Q: The target is a LytTR family DNA-binding domain-containing protein from Enterococcus faecalis: MWQQSFFFESSSVSHKIVLHLENGEIEFYGSLKEIEEQSNDFYRCHKSYLINRKHISKVIKSERIVEMSNGERCLVSVRAMKNL

The starting antibody Fv, numbered sequentially along each chain, is: VH: EVQLQESGPSLVKPSQTLSLTCSVTGDSVSSNLWSWIRKFPGNKLEYMGYINRTGYPYYHPSLKSRISITRDTSKNQHYLQLSSVTTEDTATYYCANTNYGYWGEGTLVTVSA VL: DIVLTQSPATLSVTPGDSVSLSCRASQSVLAILHWYQQKSHESPRLLIKYATFLASGIPSRFSGSGSGTDFTLSINSVETEDFGMYFCQQEGSKPQTFGGGTKLEIK

In silico complex, binder last:
Amino acid sequence: MWQQSFFFESSSVSHKIVLHLENGEIEFYGSLKEIEEQSNDFYRCHKSYLINRKHISKVIKSERIVEMSNGERCLVSVRAMKNL
Amino acid sequence: EVQLQESGPSLVKPSQTLSLTCSVTGDSVSSNLWSWIRKFPGNKLEYMGYINRTGYPYYHPSLKSRISITRDTSKNQHYLQLSSVTTEDTATYYCANTNYGYWGEGTLVTVSA
Amino acid sequence: DIVLTQSPATLSVTPGDSVSLSCRASQSVLAILHWYQQKSHESPRLLIKYATFLASGIPSRFSGSGSGTDFTLSINSVETEDFGMYFCQQEGSKPQTFGGGTKLEIK
Repeated sequence: MWQQSFFFESSSVSHKIVLHLENGEIEFYGSLKEIEEQSNDFYRCHKSYLINRKHISKVIKSERIVEMSNGERCLVSVRAMKNL
Repeated sequence: EVQLQESGPSLVKPSQTLSLTCSVTGDSVSSNLWSWIRKFPGNKLEYMGYINRTGYPYYHPSLKSRISITRDTSKNQHYLQLSSVTTEDTATYYCANTNYGYWGEGTLVTVSA
Repeated sequence: DIVLTQSPATLSVTPGDSVSLSCRASQSVLAILHWYQQKSHESPRLLIKYATFLASGIPSRFSGSGSGTDFTLSINSVETEDFGMYFCQQEGSKPQTFGGGTKLEIK
């Protein structure tokens, strides 16, 4: 499951998370903080995004975004850019 | 150079399914994220959705019940299907990659009885 | 959905004038805001990506500025080929949205 994970994002529904996988998306109750603690591969790049470092395709530092290997893009906070 | 070309019918009757094809040259359809965008009369643009590099789609919530975006890697094409069309779906339809600024020429689809 | 409000709706100018077009977002999109030009019977043409970066092949008289909610497209010394529609687009939050456009027309 976690190796197939590209990234997690906060849902518009309170306390729900959307997990982006190779073949789908799963919405579930959870928090990015708790999920972050489950693997060293996960990096909280933004208050709304938790990315899998193994699936980073491109970091665009000037725009503070990361493109994942599935082509999806995630926001990166100013603070989080320091560790990318 | 990446080139995109839309094809499909220019006239569709209400309640039918609008089906469009985007043919991609200069890149593999599986190497990028591909979008469908439409422009209504009056110059209003709507982002309809996309298919990502793994073949998984995203759909605008207002269209989710009647839209399908798919691809065929052997033909190097991706597709839009929009079911249960009304006259309000009359628009110019574009296939695009907005990450890199690639756009097709667009195709006008009129929904009329 | 994030609403992008473009102003003015129409901007009438003489070639050689310098102009600024405004795009305001209903909430922050950071710098994930793009500008397009669309002339009659053409597809959109990417001008500026990520608020400030000039797209490939775009003349240097075009520039972009802003971040968060307030964005500006500037055209220094408008040329006759610049007349047409200008749209901003955000991709910072789904669904991705476009502004209503600014028509740049000859005075």

A: All structures and binding outcomes here are computed predictions, not measurements.

Q: VH Tyr100 in CDR-H3 grazes target Lys58, Glu67 and Arg73. What does p.Tyr100Trp do to affinity?

A: It lowers predicted affinity. Tryptophan rests against target Lys58 and Arg73, and VH Arg53 gains a salt bridge to target Glu67, but VH Leu33 leaves target Glu72. The bigger ring may unsettle the surrounding fit.

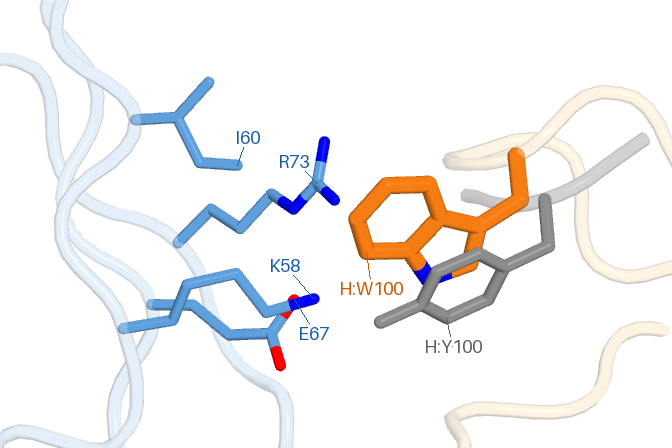
VH p.Tyr100Trp is shown with the old side chain gray, the new one orange, and target Lys58, Ile60, Glu67 and Arg73 blue. The close-ups each come from a single predicted structure, whose polar contacts are dashed; the discussion ignores those that don't recur across predictions.

Q: VL Tyr50 in CDR-L2 lies against target Glu63 and Ile65. I'm deciding whether to order p.Tyr50Phe. Does it bind better or worse than the starting design?

A: Far worse; predicted binding drops sharply. No reliable bound arrangement emerges, so contacts cannot explain the loss, though the hydroxyl, the only group removed, presumably matters.

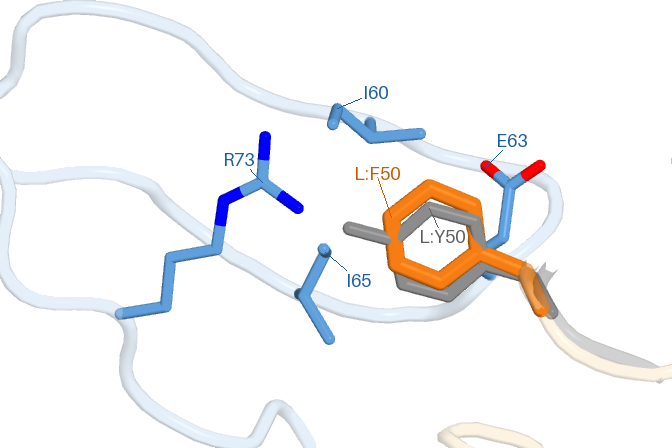
VL p.Tyr50Phe is overlaid on the earlier pose beside target Ile60, Glu63, Ile65 and Arg73.

Q: VL Glu91 in CDR-L3 makes no lasting target contact. Tell me if p.Glu91Asp compromises binding.

A: It doesn't; it strengthens predicted binding, and this variant becomes the current lead. Aspartate keeps the charge on a shorter side chain and also lacks a stable target partner, so the contacts leave the gain unexplained.

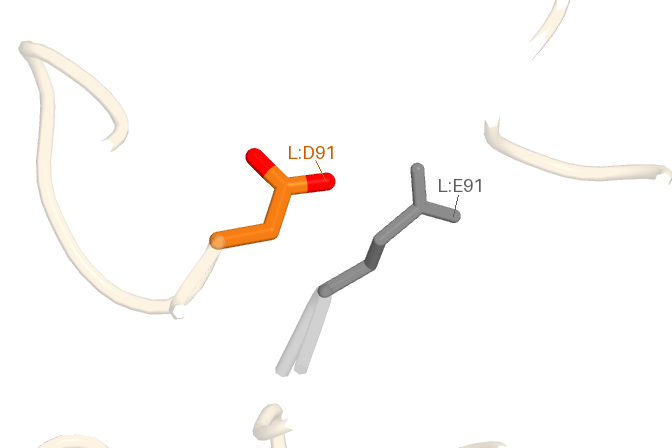
VL p.Glu91Asp is shown with no target residue near enough to draw.

Q: VL Ile32 in CDR-L1 touches target Leu75. Identify the impact of p.Ile32Phe on binding strength.

A: Predicted binding strength increases, and the mutation is kept. Phenylalanine reaches target Tyr49 as well as Leu75, suggesting that a broad ring covers this hydrophobic patch better. VL Ala31 also meets target Leu75, and VH Tyr58 meets target Glu25.

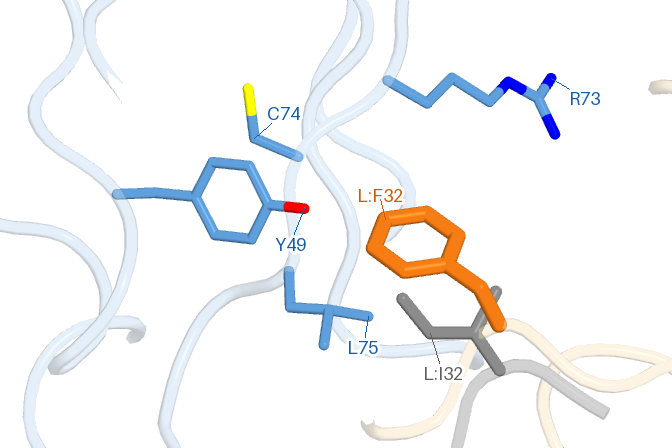
VL p.Ile32Phe appears with target Tyr49, Arg73, Cys74 and Leu75.

Q: VH Tyr56 in CDR-H2 covers target Asn23 and Gly24, while VL Phe53 in CDR-L2 covers target Ser62 and Glu63. What do VH p.Tyr56His and VL p.Phe53Tyr together do to affinity?

A: They lower modelled affinity. Both rings keep their partners, and histidine adds a hydrogen bond to the target Asn23 backbone. However, VH Asn99 loses its hydrogen bonds to target Gly71 and Arg73, which may outweigh that addition. Neither mutation can be blamed alone.

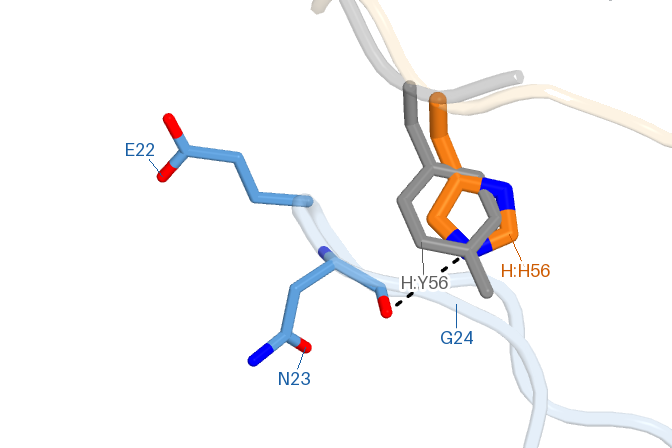
VH p.Tyr56His appears with target Glu22, Asn23 and Gly24.

Q: VL Leu30 in CDR-L1 touches target Leu75, and VL Phe53 still covers target Ser62 and Glu63. Would a variant with p.Leu30Ala and p.Phe53Asn bind better or worse than the current lead?

A: Far worse, by prediction. Alanine loses target Leu75, asparagine only brushes target Glu63, and VH Asn99 again loses both hydrogen bonds. Stripping away hydrophobic surface is a likely cause, though the two mutations' shares are unknown.

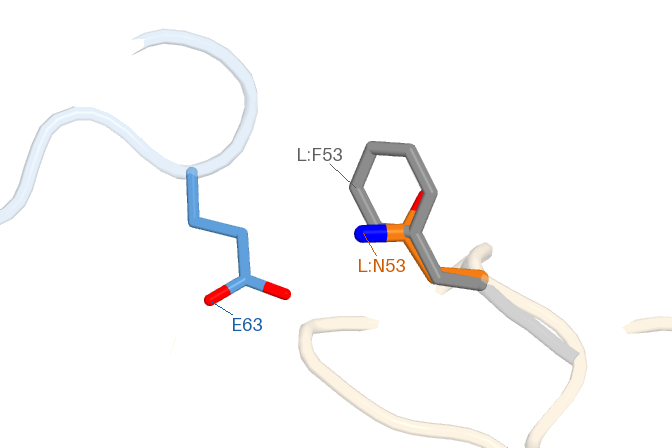
VL p.Phe53Asn appears beside target Glu63, with the earlier binder overlaid on the new pose.

Q: Back at VH Tyr56, against target Asn23 and Gly24, does p.Tyr56Ser compromise binding?

A: Yes, predicted binding is compromised. Serine trades that packing for a hydrogen bond to the target Glu22 backbone, while VH Thr54 loses its own hold on that residue. This stretch seems to prefer tyrosine's broad face to a smaller polar group.

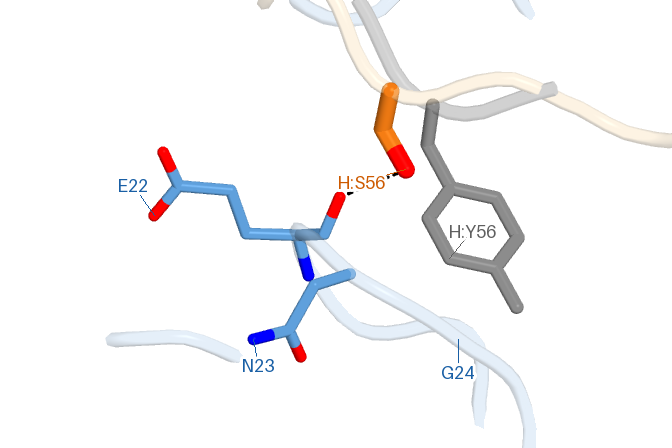
VH p.Tyr56Ser appears with target Glu22, Asn23 and Gly24.

Q: VL Leu30 sits against target Leu75. What is the impact of p.Leu30Trp on binding strength?

A: Computed binding strength decreases greatly. The variant has no dependable placement on the target, so its contacts are unknown. Tryptophan may simply be too bulky here.

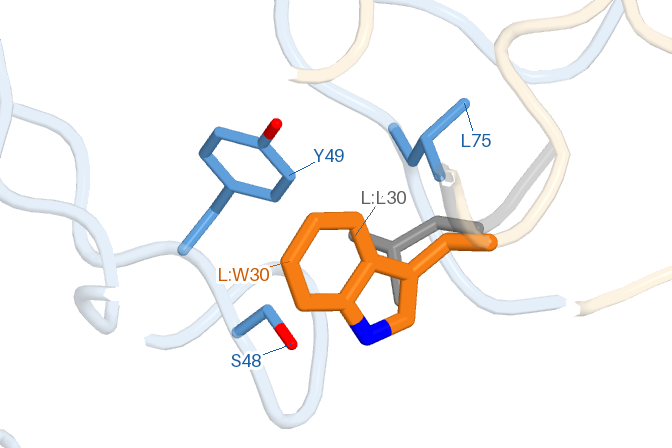
VL p.Leu30Trp is overlaid on the earlier pose beside target Ser48, Tyr49 and Leu75.

Q: VH Tyr50 in CDR-H2 leans on target Glu72 and hydrogen-bonds to it. Tell me what p.Tyr50Arg does to affinity.

A: It lowers predicted affinity sharply, although arginine forms salt bridges with target Glu25 and Glu72. The ring's packing disappears, and VH Tyr58 leaves target Glu25. The charge pairs may not repay those losses and the cost of shedding water.

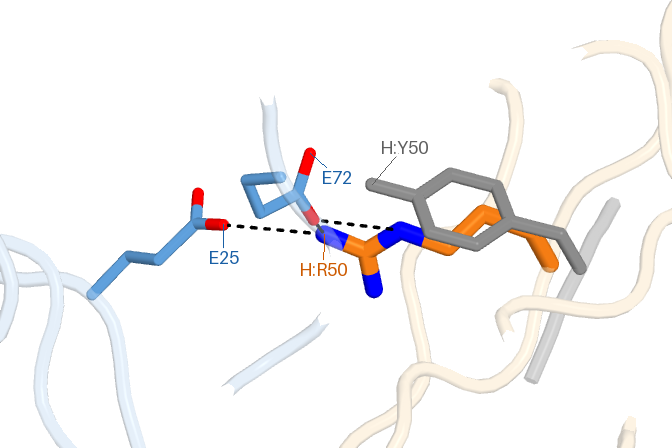
VH p.Tyr50Arg appears with target Glu25 and Glu72.

Q: VL Phe32 covers target Tyr49 and Leu75. I'm considering ordering p.Phe32Glu. Is it better or worse than the current lead?

A: Worse; expected binding drops. Glutamate still touches target Leu75 and hydrogen-bonds to target Tyr49, but no longer packs against that ring. VL Tyr50 also loses a hydrogen bond to target Arg73. A charge probably suits this hydrophobic patch poorly.

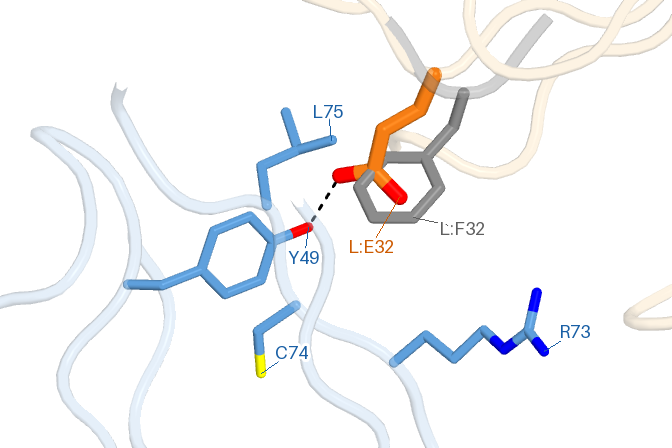
VL p.Phe32Glu appears with target Tyr49, Arg73, Cys74 and Leu75.

Q: VH Arg53 in CDR-H2 hydrogen-bonds to target Ser57, pairs with target Glu67 and lies along target Ser69 to Gly71, bonding backbone to backbone with Asn70. Does p.Arg53Asn compromise binding?

A: Yes, modelled binding weakens. Asparagine retains target Asn70 and bonds to the target Ser69 backbone, but loses the Ser57 bond, the salt bridge and some packing. Arginine's reach and charge both seem useful.

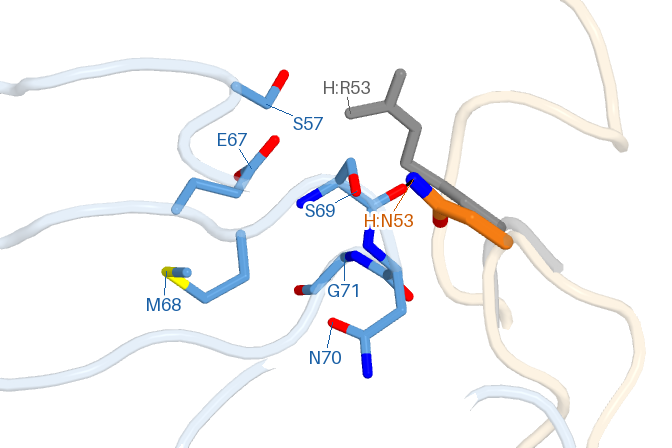
VH p.Arg53Asn appears with target Ser57 and Glu67 through Gly71.

Q: Returning to VL Phe32, on target Tyr49 and Leu75, identify the impact of p.Phe32Tyr.

A: Predicted binding strength is essentially unaffected, so the current lead keeps phenylalanine. Tyrosine preserves the packing and adds hydrogen bonds to target Tyr49 and the backbone of target Arg73 and Leu75. These may merely replace bonds to water.

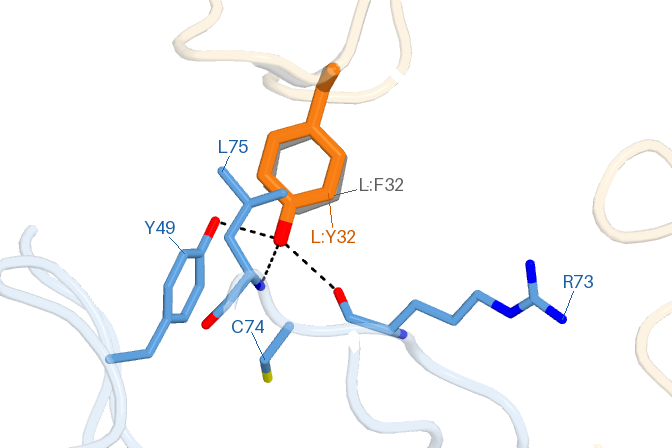
VL p.Phe32Tyr appears with target Tyr49, Arg73, Cys74 and Leu75.

Q: VL Gln96 in CDR-L3 has no consistent target partner. What does p.Gln96His do to affinity?

A: It raises predicted affinity and joins the current lead. Histidine has no consistent partner either, so contacts offer no explanation; an indirect effect on loop shape is possible.

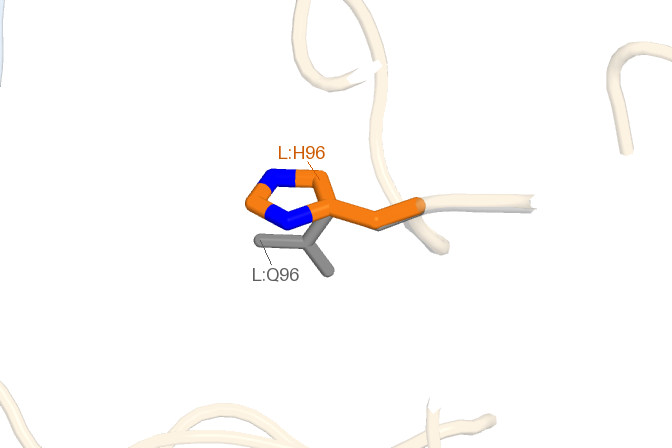
VL p.Gln96His is shown with no target residue near enough to draw.

Q: VH Tyr100 now hydrogen-bonds to target Lys58, Glu67 and Arg73. VL Tyr50 touches target Glu63 and Ile65 and hydrogen-bonds to target Arg73. Would VH p.Tyr100Trp with VL p.Tyr50Phe bind better or worse than the current lead?

A: Far worse; computed binding drops steeply. Tryptophan only skims target Lys58, while phenylalanine contacts target Glu63, Ile65, Arg73 and Leu75. Both tyrosines' hydrogen bonds are gone, a plausible cause, and each mutation alone is also unfavorable in the starting design.

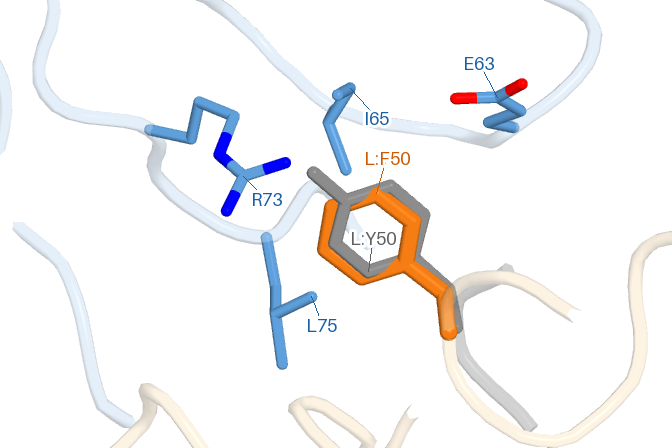
VL p.Tyr50Phe appears with target Glu63, Ile65, Arg73 and Leu75.

Q: VH Tyr50 holds target Glu72 through packing and a hydrogen bond. Tell me if p.Tyr50Pro compromises binding.

A: Yes, predicted binding is compromised. Proline makes no lasting target contact, and VH Tyr58 loses a hydrogen bond to target Glu25. VL Lys94 gains a salt bridge to target Glu72, but that apparently cannot replace the tyrosine.

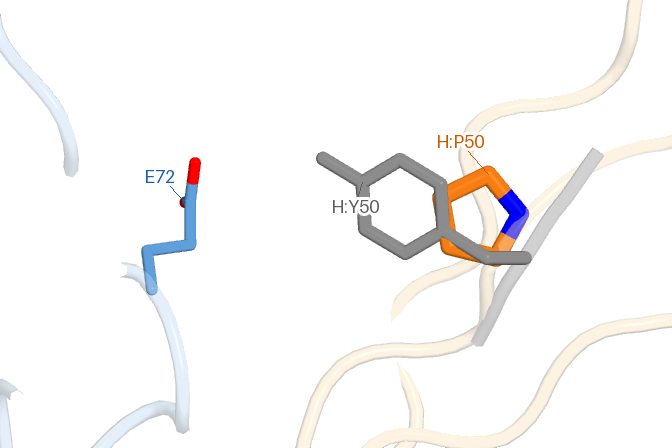
VH p.Tyr50Pro appears with target Glu72.

Q: VH Pro57 in CDR-H2 has no stable target contact, and VL Phe32 covers target Tyr49 and Leu75. Identify the joint impact of VH p.Pro57Thr and VL p.Phe32Trp.

A: Modelled binding strength increases, and both mutations are kept. Threonine likewise has no stable contact, whereas tryptophan spans target Tyr49, Arg73, Cys74 and Leu75 and hydrogen-bonds to that tyrosine. VH Asn52 gains target Asn70 and Glu72, while VH Tyr58 releases target Glu25. The wider ring plausibly helps, but its effect cannot be separated from threonine's.

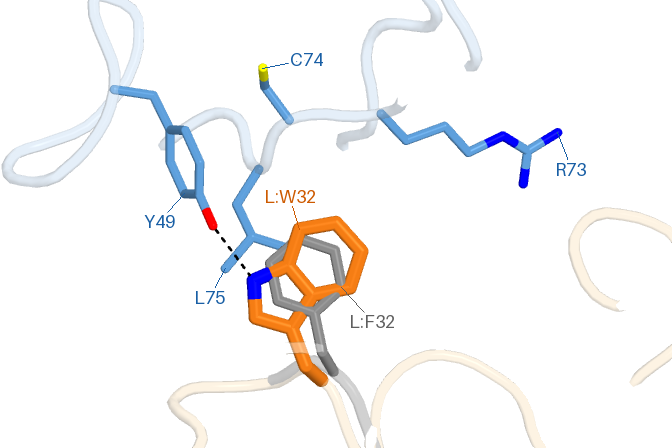
VL p.Phe32Trp appears with target Tyr49, Arg73, Cys74 and Leu75.

Q: With VH Tyr50 still touching and hydrogen-bonding to target Glu72, what does p.Tyr50Glu do to affinity?

A: It lowers expected affinity. Glutamate finds no steady partner, VH Asn52 loses its bond to target Glu72, and VH Tyr56 leaves target Glu25. Losing the ring probably costs again, perhaps compounded by repulsion from those two acidic residues.

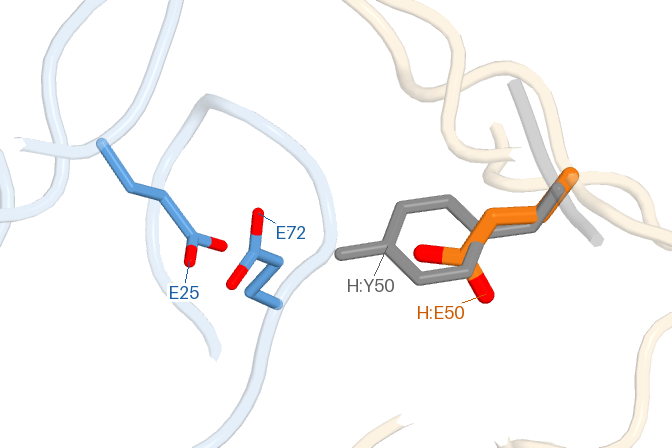
VH p.Tyr50Glu appears with target Glu25 and Glu72.

Q: VL Lys49 in the framework rests against target Glu63 and forms a salt bridge with it. If I order p.Lys49His, should I expect better or worse binding?

A: Neither; predicted binding is about the same, and lysine stays. Histidine keeps the contact without the salt bridge, suggesting that this charge pair adds little.

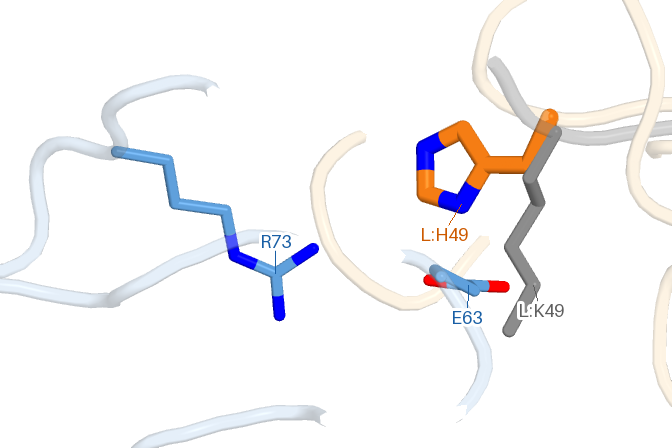
VL p.Lys49His appears with target Glu63 and Arg73.

Q: Which design is best overall?

A: The one carrying VH p.Pro57Thr and VL p.Ile32Trp, p.Glu91Asp and p.Gln96His. It is predicted to bind far better than the start, with a confidently modelled interface: VH: EVQLQESGPSLVKPSQTLSLTCSVTGDSVSSNLWSWIRKFPGNKLEYMGYINRTGYTYYHPSLKSRISITRDTSKNQHYLQLSSVTTEDTATYYCANTNYGYWGEGTLVTVSA VL: DIVLTQSPATLSVTPGDSVSLSCRASQSVLAWLHWYQQKSHESPRLLIKYATFLASGIPSRFSGSGSGTDFTLSINSVETEDFGMYFCQQDGSKPHTFGGGTKLEIK

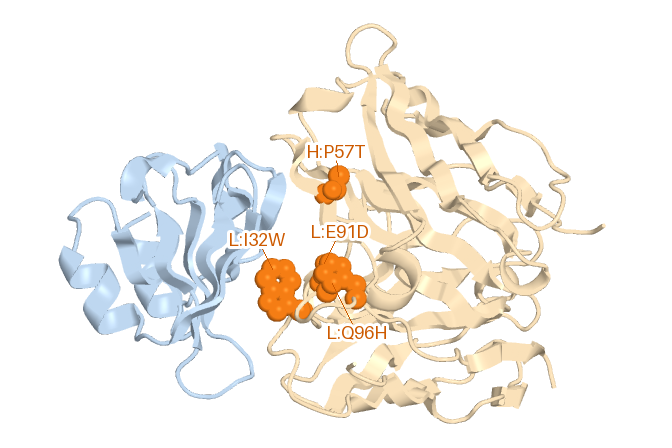
The final complex shows the target in pale blue and the binder in pale orange, with side chains changed from the start as orange spheres.

Q: What does this target want from a binder?

A: In VL, the predictions favor an aromatic residue at position 32 over target Tyr49 and Leu75, best as tryptophan accompanied by VH Thr57. They favor the moderately sized VL Leu30 alongside, and VL Tyr50 with its hydroxyl available to target Arg73. VL Phe53 seems worth keeping, though only paired mutations support this. VL Asp91 and His96 help without steady target contacts.

In VH, they favor Tyr50 against target Glu72, the long, positive Arg53 along target Ser69 to Gly71, Tyr56 over target Asn23 to Glu25, and Tyr100 bonding to target Glu67. Preserving the hydrogen bonds from VH Asn99 to target Gly71 and Arg73 also looks useful.

They disfavor tryptophan at VL 30 or VH 100, and replacing interface rings with small or charged side chains, even when the exchange brings a new hydrogen bond or salt bridge.